# A minibinder for a LuxR family transcriptional regulator

The site on this bacterial LuxR family transcriptional regulator poses a problem of mixed chemistry. Nonpolar side chains on its strands and a nearby helix lie among charged and polar groups, so a binder must cover the oily surface without leaving buried polar atoms unpaired. All binding effects described here are predictions from computer-modelled interfaces, and neither structures nor outcomes are measured.

The target sequence is: MLNQVIYSNSLNLNSYNLIDGPVFIKDKLGRYLWANSFFIGHSAGYGSLGDIVNKIDTDFPWHEYADELRLHDKSVIETQQSQNHFEQIVRHDNTFVNILSRKSPLIDNHGKLMGLIGFSIALPQAKGITVLSKRENECIRLLSKGYTDKKIAKQLSISPRTVETHLTAAKRKLDVTTRAELIALFCRVYP

The starting binder, a helical protein of 64 residues, is: MTQEEQDELFFRLFMKKYGKVPLDSSKKKIKKQLKKFLKQFGDDILEILEVIFGKSIIKKFLKE

Folding the sequences together gives this model.
Amino acid sequence: MLNQVIYSNSLNLNSYNLIDGPVFIKDKLGRYLWANSFFIGHSAGYGSLGDIVNKIDTDFPWHEYADELRLHDKSVIETQQSQNHFEQIVRHDNTFVNILSRKSPLIDNHGKLMGLIGFSIALPQAKGITVLSKRENECIRLLSKGYTDKKIAKQLSISPRTVETHLTAAKRKLDVTTRAELIALFCRVYP
Amino acid sequence: MTQEEQDELFFRLFMKKYGKVPLDSSKKKIKKQLKKFLKQFGDDILEILEVIFGKSIIKKFLKE
């Protein structure tokens, strides 16, 4: 049983501006159909709904995360079940944000799947995590999954020496001395 | 963690952020804050919460 129902745009959508957090609607292909004021201004840096309609995640400041967002969206569409996901985005002001997102199938009054509606909550950043570079984050994420430096290097198309450089920099930035400490700290922040 | 447990955690995180209700609060305390939201924002907030969190989660906490 789907737990979401299509709401009339004229009746319900303006009420989502009461939420001090992003609310958005995407079609089945990931194109934005609607978003609340928080999404438009605070997250995306635009002035009106017309600025975001028909755009996809690659068109926004968080384009680097678009593939993962799309995978989560596809899972909701394919299963037609609401799902919670840990996700990452970058706002228009370059603020990196870890989020917990809930995405739900959006069904019209005739039972036709139109896409999804989403809402997210910004999670607190652990001290130090926000200073890591993109490459440092990528290296630690793969390391936490059990990848060797060689496999990380192949995955990211860099040398194993460069992987070690990133992990050394990450340890320094997070004030830890071992890879086990680095993994433990990272996993505590990104569960 | 079951889907129901994940859904409740997500709702409790919302209540903590926007209602200032600790994560481990009783259903009675959450219900009180949820009723406070309904008084402040009218029926529109109920519809929004039901869309975001599902009717079953919202009814669970509004139930006597």

In the binder's first helix, Phe10 rests on the target's strands, Asp7 forms a hydrogen bond to target Asn84 and a salt bridge with target Arg102, and Tyr18 hydrogen-bonds to the backbone of target Asp20. In its third helix, Ile48, Val51 and Ile52 add nonpolar contacts. Each design is made from, and compared with, the best one so far, called the parent.

1. Phe10Leu/Ile52Leu alters both helices. Binder Phe10 lies against target Leu100, Ser101, Arg102, Phe119 and Ile121, while binder Ile52 meets target Phe119 and hydrogen-bonds through its backbone to Arg102. With these swaps, the binder is predicted to hold the target more tightly, and this design becomes the parent. The pose shifts: Leu10 keeps the old partners except Ser101, and Leu52 also reaches target Tyr16 and Ile19. Leucine's different branching may suit position 52, but neither swap is tested alone.

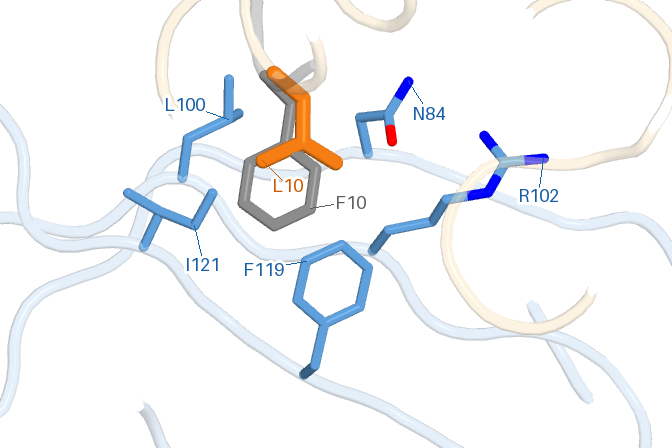
Phe10Leu is shown with the old binder laid onto the new pose, the old side chain gray, the new one orange, and target residues including Leu100, Arg102 and Phe119 blue. The close-ups each come from a single predicted structure, whose polar contacts are dashed; a bond that most other predictions lack is treated as absent in the text.

2. Leu10Phe/Glu47Lys replaces a leucine touching target Leu100, Arg102, Phe119 and Ile121, and a glutamate that grazes target Ser10 and Tyr16. The pair is expected to weaken the complex, so the parent stays. Binder Phe10 regains target Ser101, and Lys47 meets target Leu11 and hydrogen-bonds to the backbone of target Ser10. The pose shifts, however, and the binder's amino-terminal end loses contacts with target Asn84 and Phe86, which may outweigh the gains.

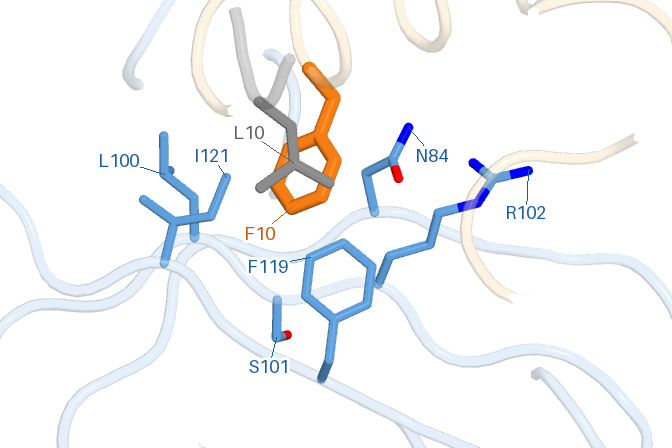
Leu10Phe is shown with target Asn84, Leu100, Ser101, Arg102, Phe119 and Ile121.

3. Gln6Leu/Leu10Trp changes a glutamine lying against target Asn84 and Phe86, and the leucine seated among target Leu100, Arg102, Phe119 and Ile121. In the prediction, this design falls far short of the parent and is dropped. No reliable bound arrangement emerges. Tryptophan may be too bulky for this seat, though the loss of the polar glutamine could also matter.

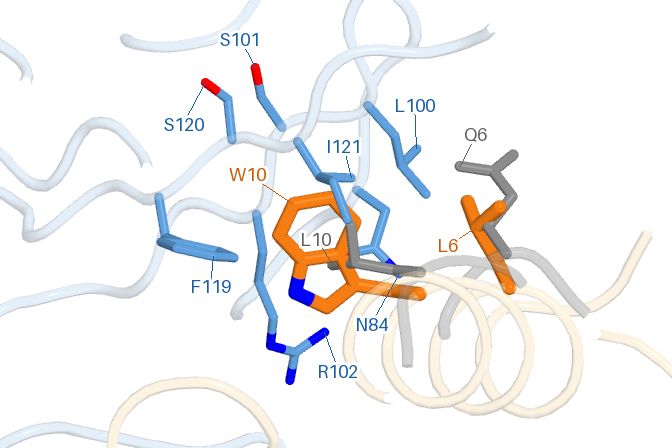
Gln6Leu/Leu10Trp is shown with target residues including Asn84, Arg102, Phe119 and Ile121.

4. Leu10Arg/Leu13Glu replaces the same Leu10 along with binder Leu13, which touches target Ile121 and Pro124. The predicted effect is that binding gets much weaker, and the parent is kept. The model cannot place this binder with confidence. Both swaps put charges where leucines covered largely nonpolar surface, and stripping water from those charges is probably costly.

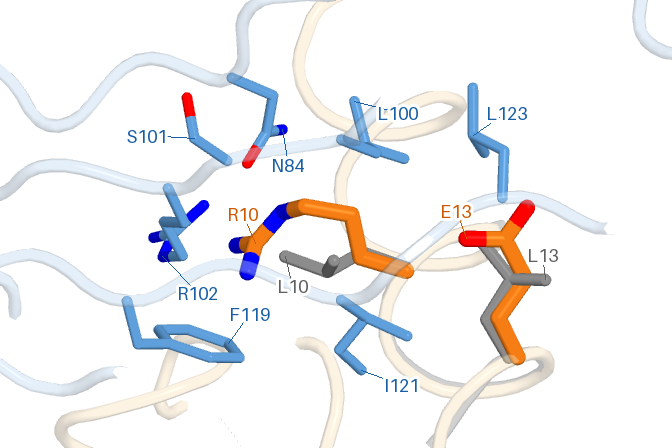
Leu10Arg/Leu13Glu is laid onto the parent's pose, near target Leu100, Arg102, Phe119, Ile121 and Leu123.

5. Phe14Met/Ser56Pro changes a ring resting on target Ile121 and a fourth-helix serine with no lasting target contact. Once these swaps are made, the modelled binder holds about as well as before, and the parent stays. Met14 only brushes Ile121, Pro56 finds no partner, and binder Leu52 loses target Ile19. The ring at position 14 seems dispensable in this setting.

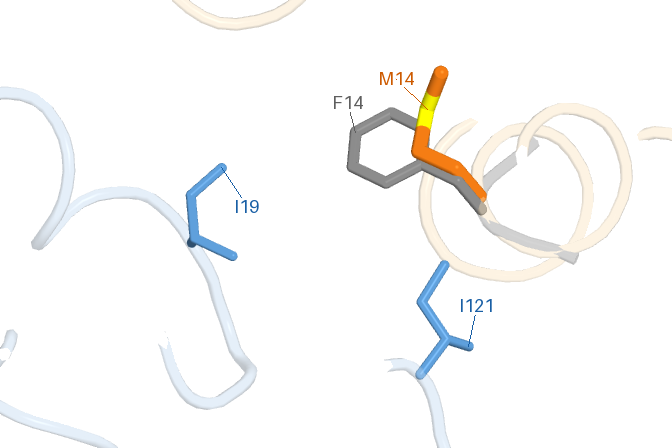
Phe14Met is shown with target Ile19 and Ile121.

6. Leu23Tyr alters a binder loop residue that has no persistent contact with the target. The swap is expected to weaken the complex and is not kept. Tyrosine makes no persistent contact either, so the contacts do not explain the loss.

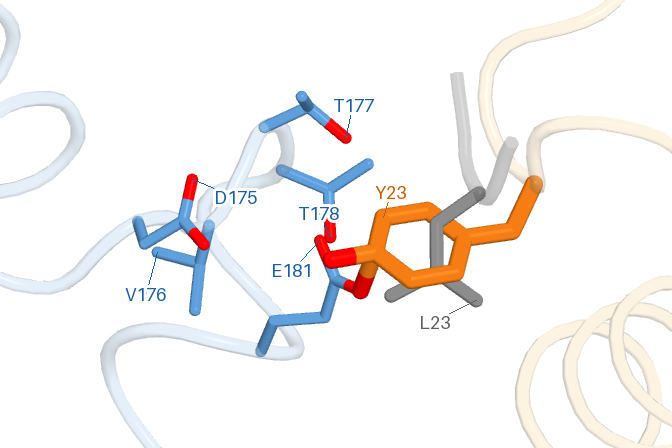
Leu23Tyr is shown with target Asp175, Val176, Thr177, Thr178 and Glu181.

7. Ile45Met alters a third-helix residue that also lacks a regular partner on the target. In predicted binding, this design far outperforms the parent and takes its place. Met45 now lies against target Leu18, and binder Leu52 gains target Val23. The gain belongs to this single swap, probably because the longer, flexible methionine reaches nonpolar surface that isoleucine cannot.

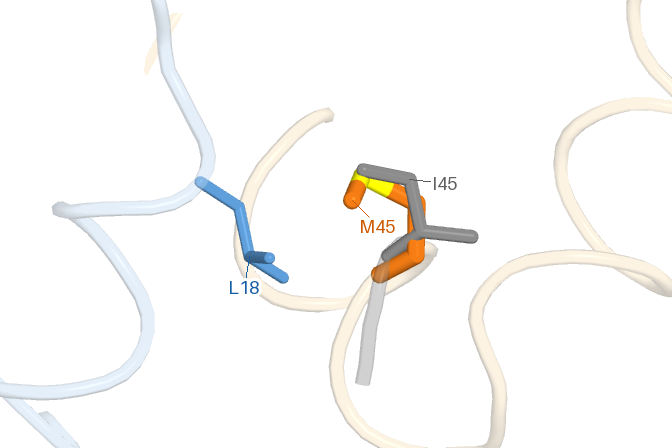
Ile45Met is shown with target Leu18.

8. Gln6Lys/Leu13Ile replaces the glutamine beside target Asn84 and Phe86 and the leucine beside target Ile121 and Pro124. The computed effect is that binding gets much weaker, and both swaps are discarded. There is no dependable pose to inspect. Lysine might be repelled by target Arg102, or isoleucine, which branches close to the backbone, might suit the helix poorly.

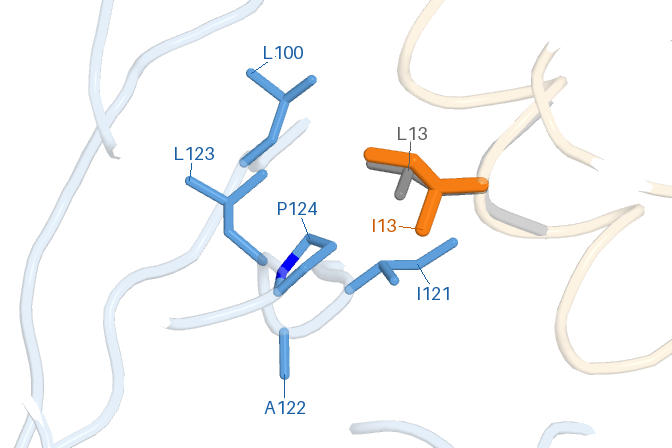
Leu13Ile is laid onto the parent's pose, near target Leu100, Ile121, Leu123 and Pro124.

9. Leu10Phe/Phe53Leu changes the leucine among target Leu100, Arg102, Phe119 and Ile121, and a third-helix ring that also touches Phe119. With this pair in place, the binder is predicted to bind more tightly, and it becomes the parent. Phe10 adds target Ser101, while Leu53 keeps Phe119. Binder Leu13 gains target Leu100, and binder Phe14 gains target Phe119. Hydrogen bonding to target Asn84 passes from binder Gln3 to the Gln6 backbone, and binder Met1 leaves target Phe86. Since Leu10Phe also appears in design 2, its companions evidently matter, and a smaller residue at position 53 may help the ring settle.

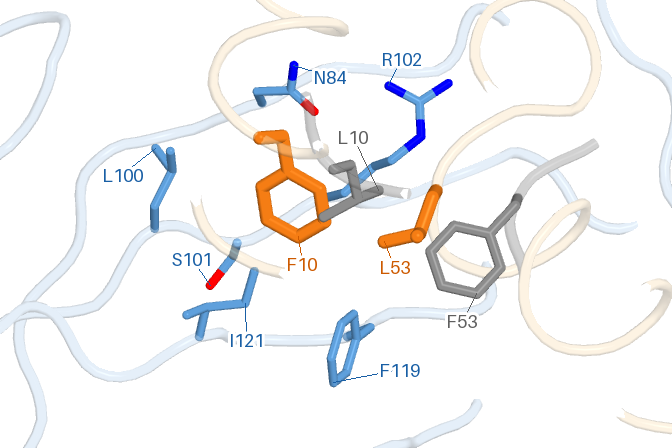
Leu10Phe/Phe53Leu is shown with target Asn84, Leu100, Ser101, Arg102, Phe119 and Ile121.

10. Ser56Glu/Glu64Asp changes residues in the binder's fourth helix and tail, neither in regular contact with the target. The pair is expected to leave the complex about as stable as before and is not carried forward. Glu56 skims target Leu2, Asp64 stays free, and binder Leu13 loses target Leu100. Both positions appear peripheral.

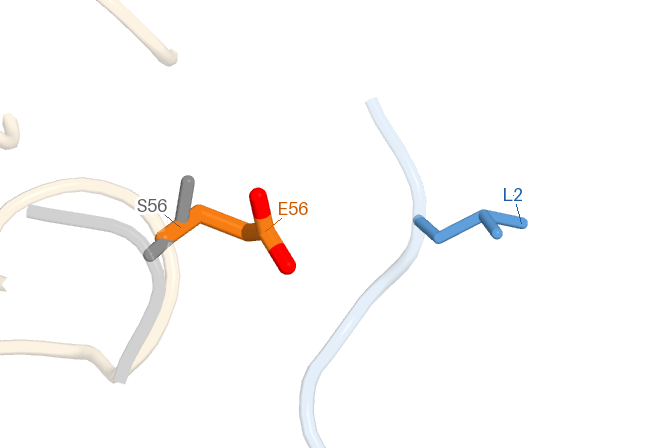
Ser56Glu is shown with target Leu2.

11. Gln33Glu adds a charge at a second-helix position with no lasting target contact. The design roughly matches the parent in predicted binding, and the parent stays. Glu33 has no partner either, which probably explains the tolerance, although binder Leu13 again loses target Leu100.

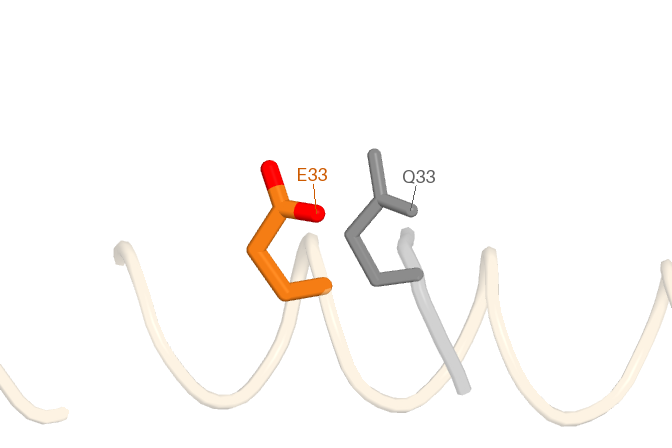
Gln33Glu is shown with no target residue close enough to be drawn.

12. Leu9Glu/Ser56Glu replaces a leucine that grazes target Val189 and the unengaged fourth-helix serine. The expected effect is that binding gets neither clearly stronger nor weaker, so neither swap is kept. Neither glutamate settles against the target, and binder Asp7 loses its hydrogen bond to target Asn84. The new charges presumably remain in water.

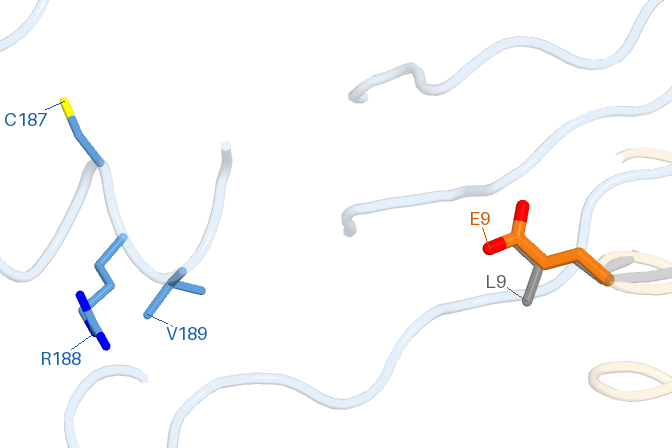
Leu9Glu is shown with target Cys187, Arg188 and Val189.

13. Glu47Asp/Leu52Phe shortens the glutamate that brushes target Ser10 and Tyr16, and enlarges the leucine nestled among target Tyr16, Ile19, Val23 and Phe119. With these swaps, the modelled binder holds far more loosely, and the parent stays. Asp47 has no regular contact. Phe52 trades target Ile19 for Ile117 and forms a backbone hydrogen bond to target Arg102. The pose shifts, and despite new first-helix contacts, binder Met45 loses target Leu18. The ring may wedge the third helix out of place, though the shorter acid could contribute.

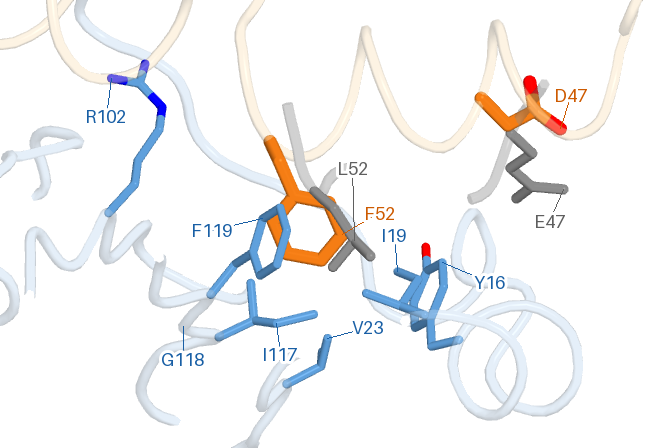
Glu47Asp/Leu52Phe is shown with target residues including Tyr16, Ile19, Val23, Ile117 and Phe119.

14. Phe10Tyr/Tyr18Trp enlarges two binder rings. Phe10 touches target Leu100, Ser101, Arg102, Phe119 and Ile121, while Tyr18 touches target Asp20 and Phe119 and hydrogen-bonds to the Asp20 backbone. The pair is expected to weaken the complex and is dropped. Tyr10 adds target Asn84 and a hydrogen bond to the Phe119 backbone, while Trp18 gains Ile121 but loses the bond to Asp20. That loss, or the cost of burying a hydroxyl, may outweigh the added contacts.

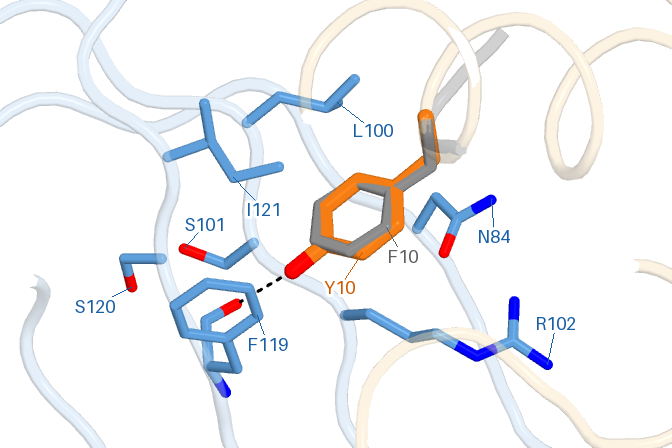
Phe10Tyr is shown with target residues including Asn84, Leu100, Arg102, Phe119 and Ile121.

15. Phe37Tyr/Ser56Glu alters second- and fourth-helix residues that lack persistent target contacts. In the prediction, this design stands about level with the parent, which is retained. Tyr37 lightly touches target Ile19, Glu56 remains free, and binder Tyr18 loses target Phe119. Both swaps probably lie too far toward the margin to matter much.

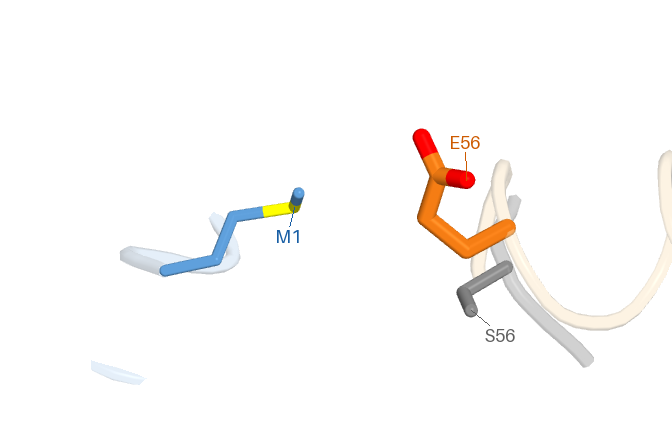
Ser56Glu is shown with target Met1.

16. Leu9Glu, now alone, replaces the leucine in glancing contact with target Val189. The predicted effect is that binding stays about the same, and the parent is kept. Glu9 skims target Leu100 and Pro191, and binder Asp7 again loses its hydrogen bond to target Asn84. This suggests that neither the leucine nor that bond is essential.

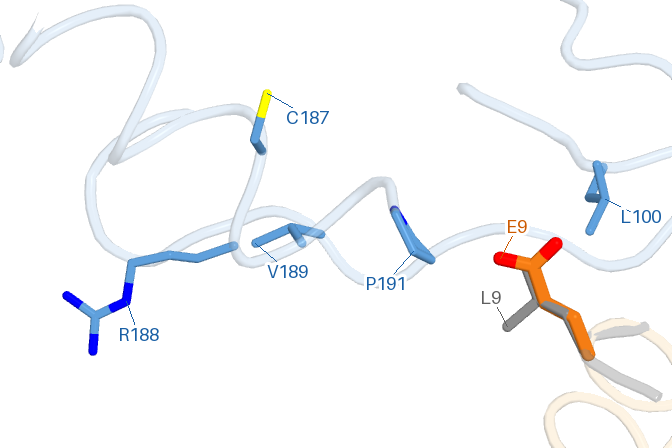
Leu9Glu is shown with target Leu100, Cys187, Arg188, Val189 and Pro191.

The best binder overall is design 9, which has a confidently modelled interface and is predicted to bind far better than the start. It carries Ile45Met/Ile52Leu/Phe53Leu, with position 10 back at phenylalanine.

Its sequence is: MTQEEQDELFFRLFMKKYGKVPLDSSKKKIKKQLKKFLKQFGDDMLEILEVLLGKSIIKKFLKE

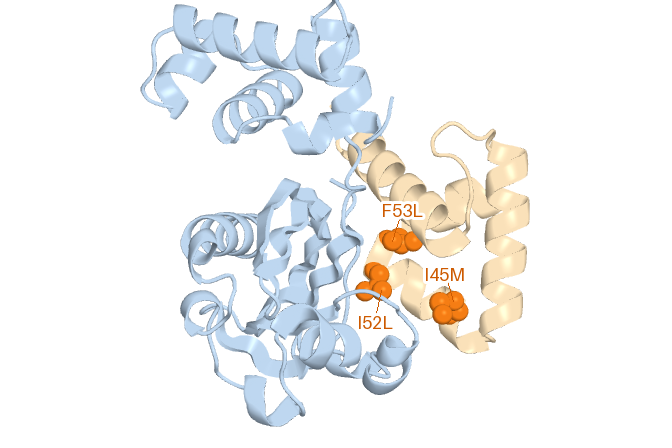
The whole final complex is shown with the target pale blue, the binder pale orange, and the side chains that differ from the start as orange spheres.

The predictions favor a binder whose third helix presents well-fitted aliphatic side chains. The clearest case is methionine at position 45, which reaches target Leu18 and Ile19. Leucine at 52 fits among target Tyr16, Ile19, Val23 and Phe119, and leucine at 53 meets Phe119, though each arrives with another swap. Binder Ile48 and Val51, never varied, complete this surface.

On the first helix, the predictions favor phenylalanine or leucine at position 10, depending on the other swaps, and leucine at 13, covering target Leu100 and Ile121. Polar links border this patch, joining binder Gln6 and Asp7 to target Asn84, Asp7 to target Arg102, and binder Tyr18 to the backbone of target Asp20. Acidic side chains at binder positions 9, 33, 56 and 64 are tolerated without predicted benefit.

The predictions disfavor tyrosine at binder position 23 and, on the evidence of paired swaps only, charges at 10 and 13, larger rings at 10 and 18, a ring at 52, isoleucine at 13, and the replacements tried for Gln6 and Glu47. Across these models, nonpolar side chains of suitable reach and shape appear to count for more than added bulk or extra hydrogen bonds.